Client: The target is a DUF3892 domain-containing protein: MATYRIICTNQEPASQPPKHAHIVSVGVGTTTEHYNQRFTLSQVIIMMTNGDRFYTLGVKSGKTAWVEKYYCSYCRQYHIKSAADAVEDNNLDSLPYCKI

The starting antibody Fv, numbered sequentially along each chain, is: VH: EVQLQESGPSLVKPSQTLSLTCSVTGDSVSDYVQSWIRKFPGNKLEYMGYIDDDGFTNYHPSLKSRISITRDTSKNQYYLQLNSVTTEDTATYYCASGFGSVWGAGTTVTVSS VL: DIVLTQSPATLSVTPGDSVSLSCRASQSEDGLVHWYQQKSHESPRLLIKYIPTLQSGIPSRFSGSGSGTDFTLSINSVETEDFGMYFCQQINLQQFTFGGGTKLEIK

Here is the predicted structure of the unmutated complex.
Amino acid sequence: MATYRIICTNQEPASQPPKHAHIVSVGVGTTTEHYNQRFTLSQVIIMMTNGDRFYTLGVKSGKTAWVEKYYCSYCRQYHIKSAADAVEDNNLDSLPYCKI
Amino acid sequence: EVQLQESGPSLVKPSQTLSLTCSVTGDSVSDYVQSWIRKFPGNKLEYMGYIDDDGFTNYHPSLKSRISITRDTSKNQYYLQLNSVTTEDTATYYCASGFGSVWGAGTTVTVSS
Amino acid sequence: DIVLTQSPATLSVTPGDSVSLSCRASQSEDGLVHWYQQKSHESPRLLIKYIPTLQSGIPSRFSGSGSGTDFTLSINSVETEDFGMYFCQQINLQQFTFGGGTKLEIK
Repeated sequence: MATYRIICTNQEPASQPPKHAHIVSVGVGTTTEHYNQRFTLSQVIIMMTNGDRFYTLGVKSGKTAWVEKYYCSYCRQYHIKSAADAVEDNNLDSLPYCKI
Repeated sequence: EVQLQESGPSLVKPSQTLSLTCSVTGDSVSDYVQSWIRKFPGNKLEYMGYIDDDGFTNYHPSLKSRISITRDTSKNQYYLQLNSVTTEDTATYYCASGFGSVWGAGTTVTVSS
Repeated sequence: DIVLTQSPATLSVTPGDSVSLSCRASQSEDGLVHWYQQKSHESPRLLIKYIPTLQSGIPSRFSGSGSGTDFTLSINSVETEDFGMYFCQQINLQQFTFGGGTKLEIK
């Protein structure tokens, strides 16, 4: 089991209806400035199935939040979200977009 | 430390069902993905399938019609069942944690009349 | 279906040589690649998980690289304990495929 810090994400709108954004890739790293590696959503899901874990760290709060997978009935596939105990600065949705 | 041990018959007749057991120690079978992998004569490896921590299974498409992977958490074991075997199923069968993080010792199964 | 082709099939070297083992996928996918070592009469051992991550307890003379369809396992200064079979594996949500293996043997 390995543990990865997500420091950035990329999102795309869901196609049709209802329309909503989904994380499609993540960058992992040890600092907030540069990711060491990027993973697509499908790669994150298979890594989590293999027992690996992902988290975020709020730089102001100092708090971590685990990343969880969930099934989206509209997309009929797994996606990822922050755990319910996430706060403003460690939520996946508050991370910057990864520079490609 | 996680350890895995395969057990079951070494000889199975064609058209019968091959049944193998993987006994796990040092961790719970419900905490991680548990895999079955086989090695044919000639050193070719084939990933057969897995059962995940939620109990859902995923099988190699060529085996999907005749494979079953199940578990018994009270015995800390998981199982392979392969129906309608032929001589082409002769292989060394391995159980593995995750997709291959730790492997059992392997058990050789010969399918012969 | 994805086919992983490993080359060469056999590689004969003297201890101290540095070598590279090739693994090529027939299609470019979002797959993750592992490398395994299997010595005679032993079970496979995971060396590299999700290229390039070296597993704990594996000597630093081993390294993995590559992306897309071309992947490499490198061994810097082969030791006598390194002889045996090496397998690559690609993992994605659709399928898990092993390469045919490379035998590393003493010259």

Consultant: All structures and binding changes here are computed predictions, not laboratory measurements.

Client: Would heavy Y50Q + heavy F99Y + light L32M help or hurt the interaction?

Consultant: Hurt, badly, the prediction says. In the incumbent, our best design so far, heavy Phe99 in CDR-H3 rests against target Ile46, Thr49 and Asn50, and light Leu32 against target Phe39, Gln43 and Met47. An added hydroxyl or a longer side chain may disturb that fit, but the candidate has no reliable pose to check.

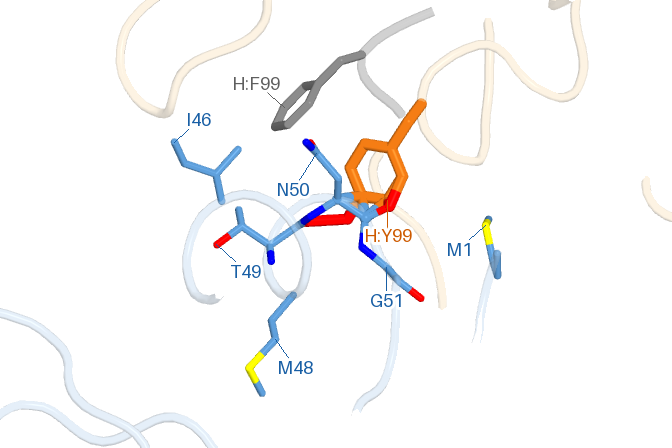
Heavy F99Y near target Ile46, Thr49 and Asn50, with the old side chain gray, the new orange and target residues blue. Here and below, any dashes link polar atoms that lie close in one sampled model; a bond that most other predictions lack is treated as absent in the text.

Client: If light D30T + light G31Q + light K49N were made, would binding suffer?

Consultant: Yes, predicted binding suffers greatly. Light Asp30 in CDR-L1 touches target Thr40 and makes a backbone hydrogen bond to target Gln43; threonine keeps neither. In the framework, light Lys49 forms a salt bridge with target Asp52, which neutral asparagine cannot. Light 31 only grazes the target either way.

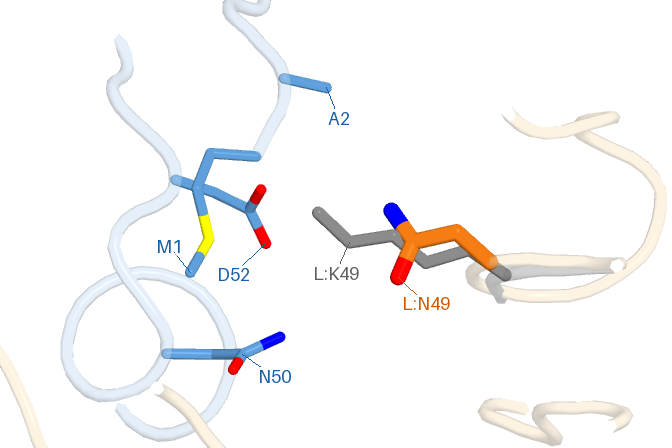
Light K49N near target Asn50 and Asp52.

Client: Does light D30R + light P52A impair binding?

Consultant: Yes, modelled binding is severely impaired. Light Pro52 only brushes target Gln37, so I suspect the long, positive arginine beside target Thr40 and Gln43, though the candidate's placement is uncertain.

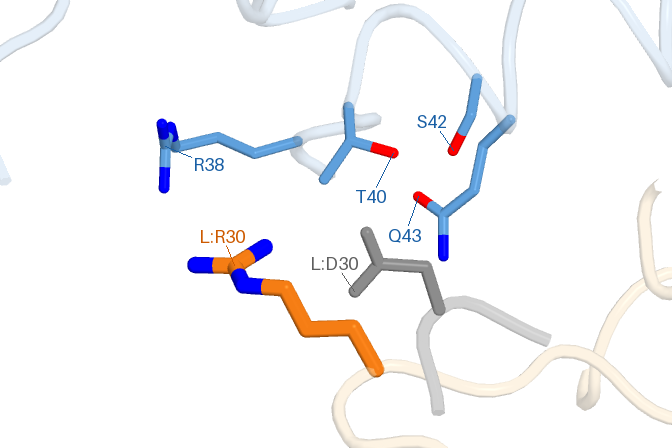
Light D30R, overlaid on the incumbent's pose, near target Thr40 and Gln43.

Client: Would you expect heavy Y50L + light G31H + light Y50A to destabilise the complex?

Consultant: Yes, I expect marked destabilisation, and no clear pose emerges. The first two positions hardly reach the target, but light Tyr50 in CDR-L2 lies against target Met47 and hydrogen-bonds to target Asn50 and Asp52. Alanine has neither its ring nor its hydroxyl.

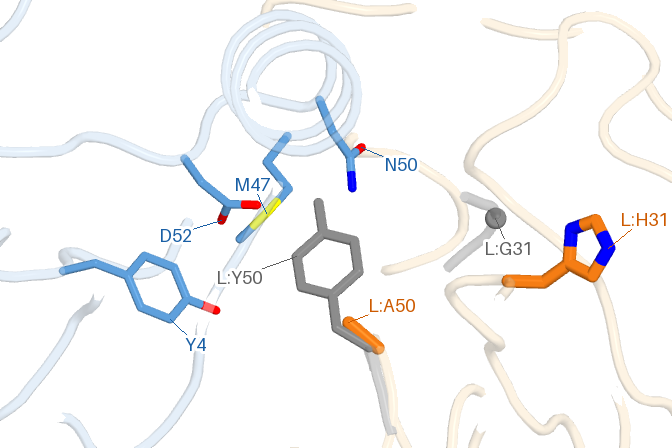
Light Y50A + light G31H, overlaid on the incumbent's pose, with target Met47, Asn50 and Asp52.

Client: Would heavy F99M + light Y50F + light I91V help or hurt?

Consultant: They are predicted to hurt considerably. Each sounds mild, yet together they remove an aromatic ring, a hydrogen-bonding hydroxyl and part of light Ile91, which touches target Ile46. Without a dependable pose, I cannot divide the blame.

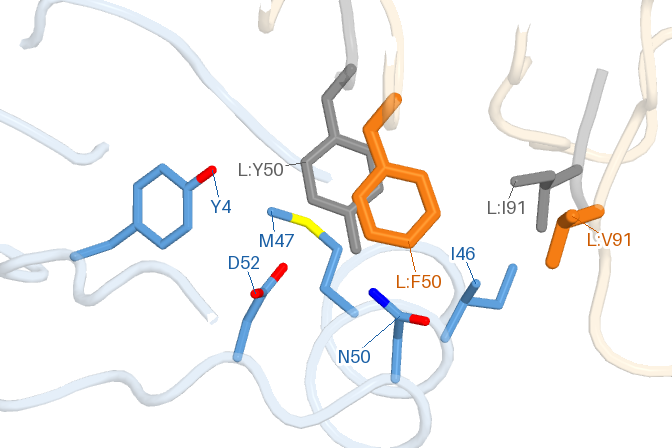
Light Y50F + light I91V with target Ile46, Asn50 and Asp52.

Client: With heavy F99E + light L32D + light Y50S, would binding suffer?

Consultant: Yes, the computed loss is large, with no settled pose. Two carboxylates would face the greasy patch around target Ile46 and Met47, where burying charge is probably costly, and serine lacks tyrosine's reach.

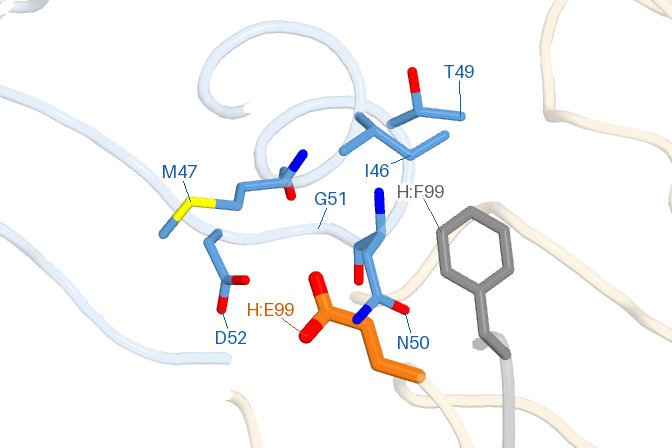
Heavy F99E, overlaid on the incumbent's pose, near target Ile46, Thr49 and Asn50.

Client: Does light Y50T + light L93I impair binding?

Consultant: Yes, predicted binding falls sharply. Threonine keeps a hydroxyl but is probably too short to reach target Asn50 and Asp52. Isoleucine also shifts the branching where light Leu93, in CDR-L3, meets target Ser42 and Ile46. The new contacts cannot be established.

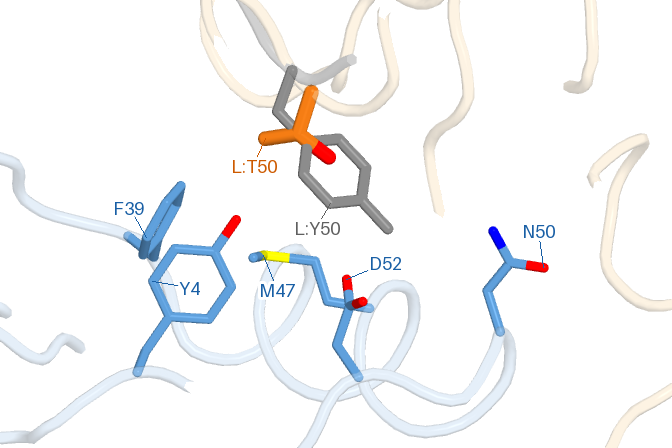
Light Y50T near target Met47, Asn50 and Asp52.

Client: Would you expect light D30T + light Y50H + light N92S to destabilise the complex?

Consultant: Yes, strongly, and the modelled pose is unreliable. Light Asn92 is peripheral, but the other two residues make hydrogen bonds. Histidine's smaller ring may not span target Met47, Asn50 and Asp52 as tyrosine does.

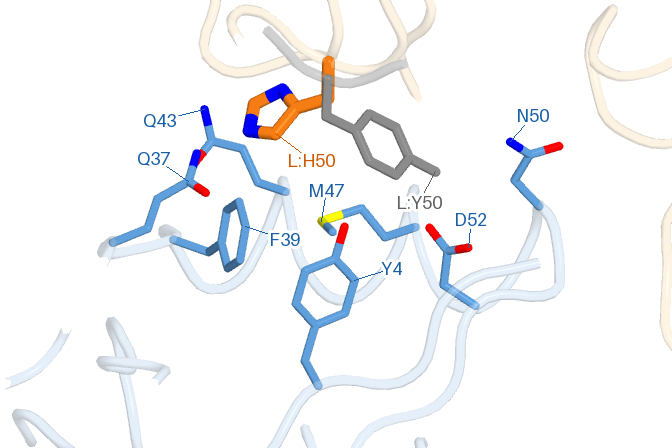
Light Y50H near target Met47, Asn50 and Asp52.

Client: Would heavy G98A + light D30S help or hurt?

Consultant: Hurt, though the predicted loss is less drastic. Heavy Ala98 gains a backbone hydrogen bond to target Asn50, and light Ser30 keeps the one to target Gln43 but loses its packing. Heavy Phe99 and light Ile91 also slip off target Ile46, which may outweigh the new contacts.

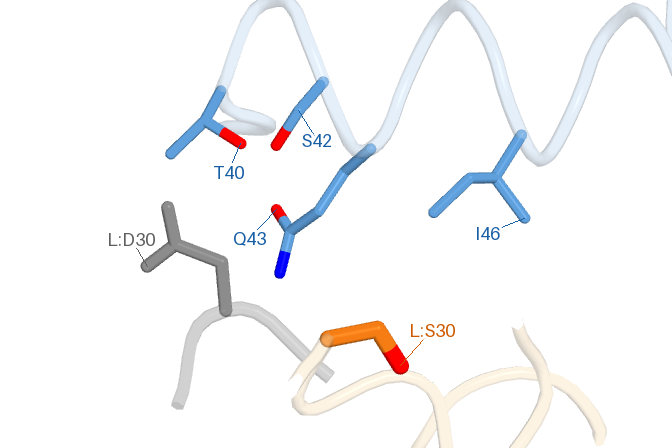
Light D30S near target Thr40 and Gln43.

Client: If heavy F99L + light L32M were made, would binding suffer?

Consultant: Yes, it is expected to suffer heavily, with no trustworthy pose. Both side chains stay hydrophobic, which suggests that the surface around target Ile46 and Met47 needs a matching shape as well.

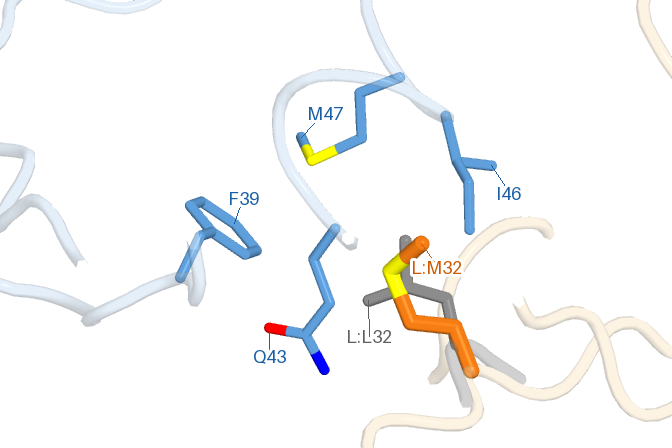
Light L32M near target Phe39, Gln43 and Met47.

Client: Does heavy Y50A + heavy F99Y + light P52V impair binding?

Consultant: Yes, computed binding is much weaker. Heavy Tyr50 and light Pro52 only skim the target, so suspicion falls on the added hydroxyl at heavy 99. However, both candidates carrying it also lose heavy Tyr50, and neither docks convincingly.

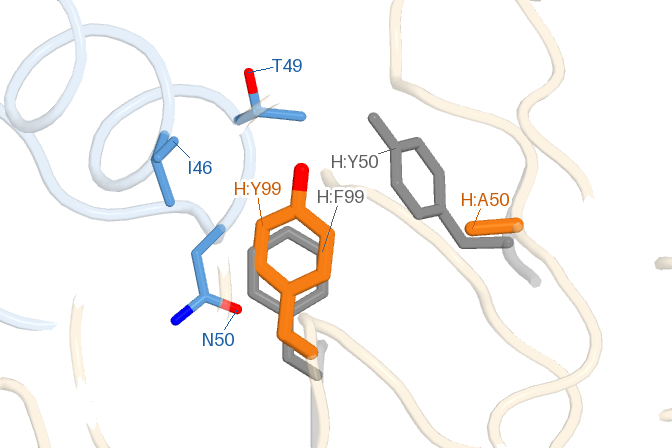
Heavy F99Y + heavy Y50A with target Ile46, Thr49 and Asn50.

Client: Would you expect heavy G98L + light Y50L + light I51L to destabilise the complex?

Consultant: Yes, I expect it to be far less stable. Leucine cannot make light Tyr50's hydrogen bonds, and replacing heavy Gly98 could crowd target Asn50. Both are inferences, since the candidate's position is unresolved.

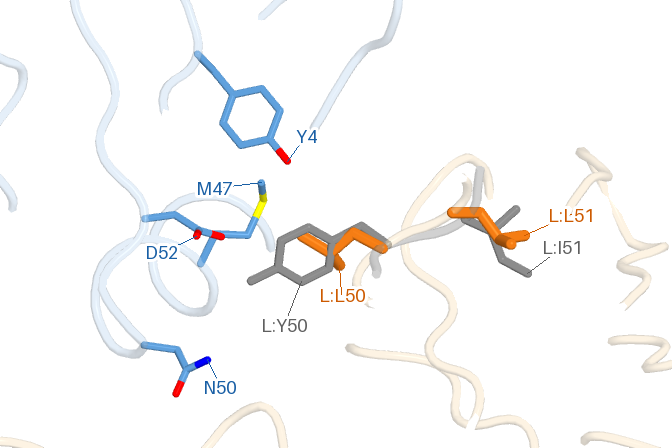
Light Y50L + light I51L with target Met47, Asn50 and Asp52.

Client: Would heavy Y50L + light L32F help or hurt?

Consultant: Hurt, according to the prediction. Light Phe32 adds contact with target Ile46, but heavy Phe99 and light Asp30 lose their backbone hydrogen bonds, and light Lys49 its salt bridge. The larger ring may shift the interface, though heavy 50 also loses its faint touch on target Thr49.

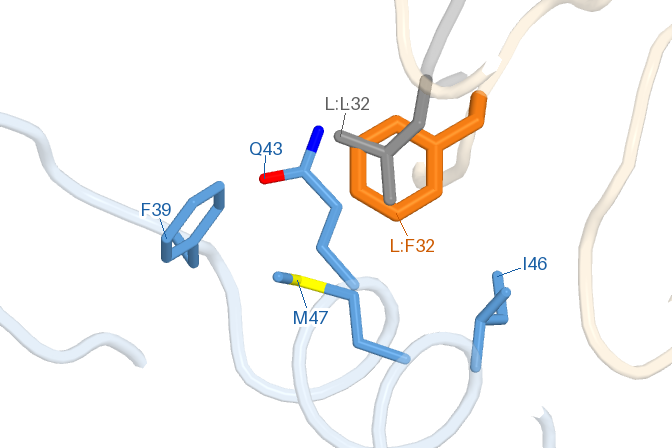
Light L32F near target Phe39, Gln43, Ile46 and Met47.

Client: With heavy D31R + heavy Y32R + heavy S101N, would binding suffer?

Consultant: No, predicted binding actually improves, and this candidate becomes the incumbent. None of the old residues has a steady target contact. Heavy Asn101 in CDR-H3 now hydrogen-bonds to both the backbone and side chain of target Asn50, plausibly because its amide reaches further than serine. The arginines only graze target Met1, but may share the credit.

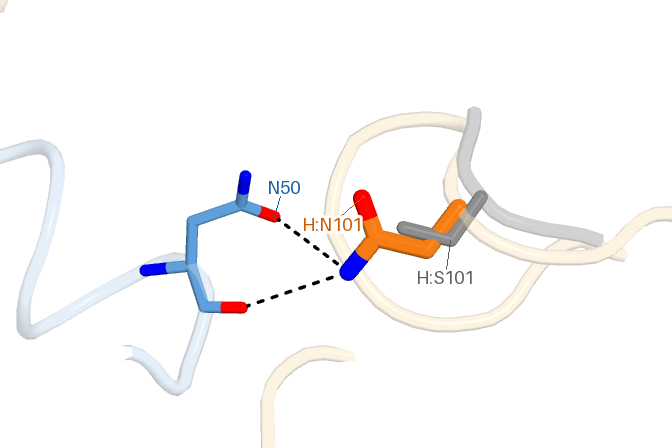
Heavy S101N beside target Asn50.

Client: Does light Y50W + light L93I impair the new incumbent's binding?

Consultant: Yes, modelled binding drops steeply, leaving no credible pose. Tryptophan is bulkier and lacks tyrosine's hydroxyl for target Asn50 and Asp52, while isoleucine may fit less well against target Ser42, Ile45 and Ile46.

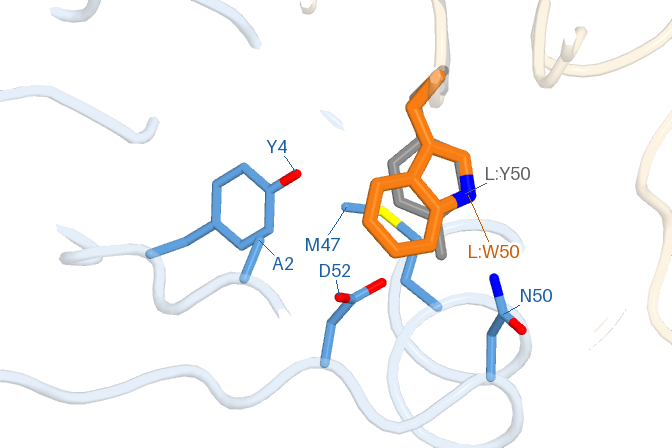
Light Y50W, overlaid on the incumbent's pose, near target Met47, Asn50 and Asp52.

Client: Would you expect heavy V33A + light F96H to destabilise the complex?

Consultant: No, it is predicted to be stabilised, so both replacements stay. Heavy Ala33 in CDR-H1 keeps valine's contact with target Thr49 and adds a backbone-to-backbone hydrogen bond, perhaps because a smaller side chain lets the loop approach. Heavy Arg32 settles against target Asn50 and Gly51, and heavy Asp53 gains a salt bridge with target Lys69. Light 96 loses its contact with target Ile46, so its contribution is unclear.

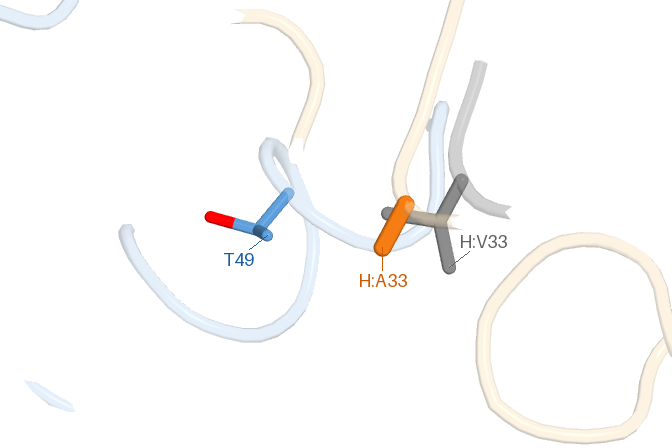
Heavy V33A beside target Thr49.

Client: Which design is best overall?

Consultant: The one carrying heavy D31R + heavy Y32R + heavy V33A + heavy S101N + light F96H. Its interface is confidently modelled, and its predicted binding is far better than at the start: VH: EVQLQESGPSLVKPSQTLSLTCSVTGDSVSRRAQSWIRKFPGNKLEYMGYIDDDGFTNYHPSLKSRISITRDTSKNQYYLQLNSVTTEDTATYYCASGFGNVWGAGTTVTVSS VL: DIVLTQSPATLSVTPGDSVSLSCRASQSEDGLVHWYQQKSHESPRLLIKYIPTLQSGIPSRFSGSGSGTDFTLSINSVETEDFGMYFCQQINLQQHTFGGGTKLEIK

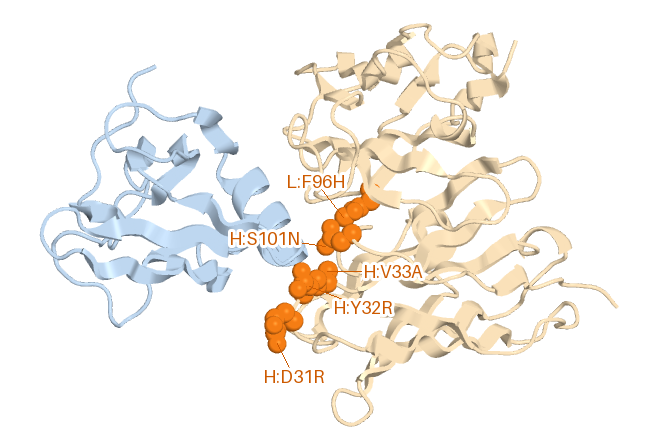
The final complex, with the target pale blue, the binder pale orange and the replaced side chains as orange spheres.

Client: What does this target want from a binder?

Consultant: The predictions favor well-fitted hydrophobic side chains around the target helix bearing Ile46 and Met47: heavy Phe99, light Leu32 and light Leu93. Around them, they favor light Tyr50's ring and hydroxyl at target Asn50 and Asp52, light Lys49's positive charge at target Asp52, and light Asp30 beside target Thr40 and Gln43. The gains come with that core intact and polar contacts added nearby, in candidates with an amide at heavy 101 and a small residue at heavy 33.

They disfavor acids on the hydrophobic patch, extra bulk at the cost of polar bonds, and even conservative replacements in the core. Every candidate combines replacements, so each single-position preference remains an inference.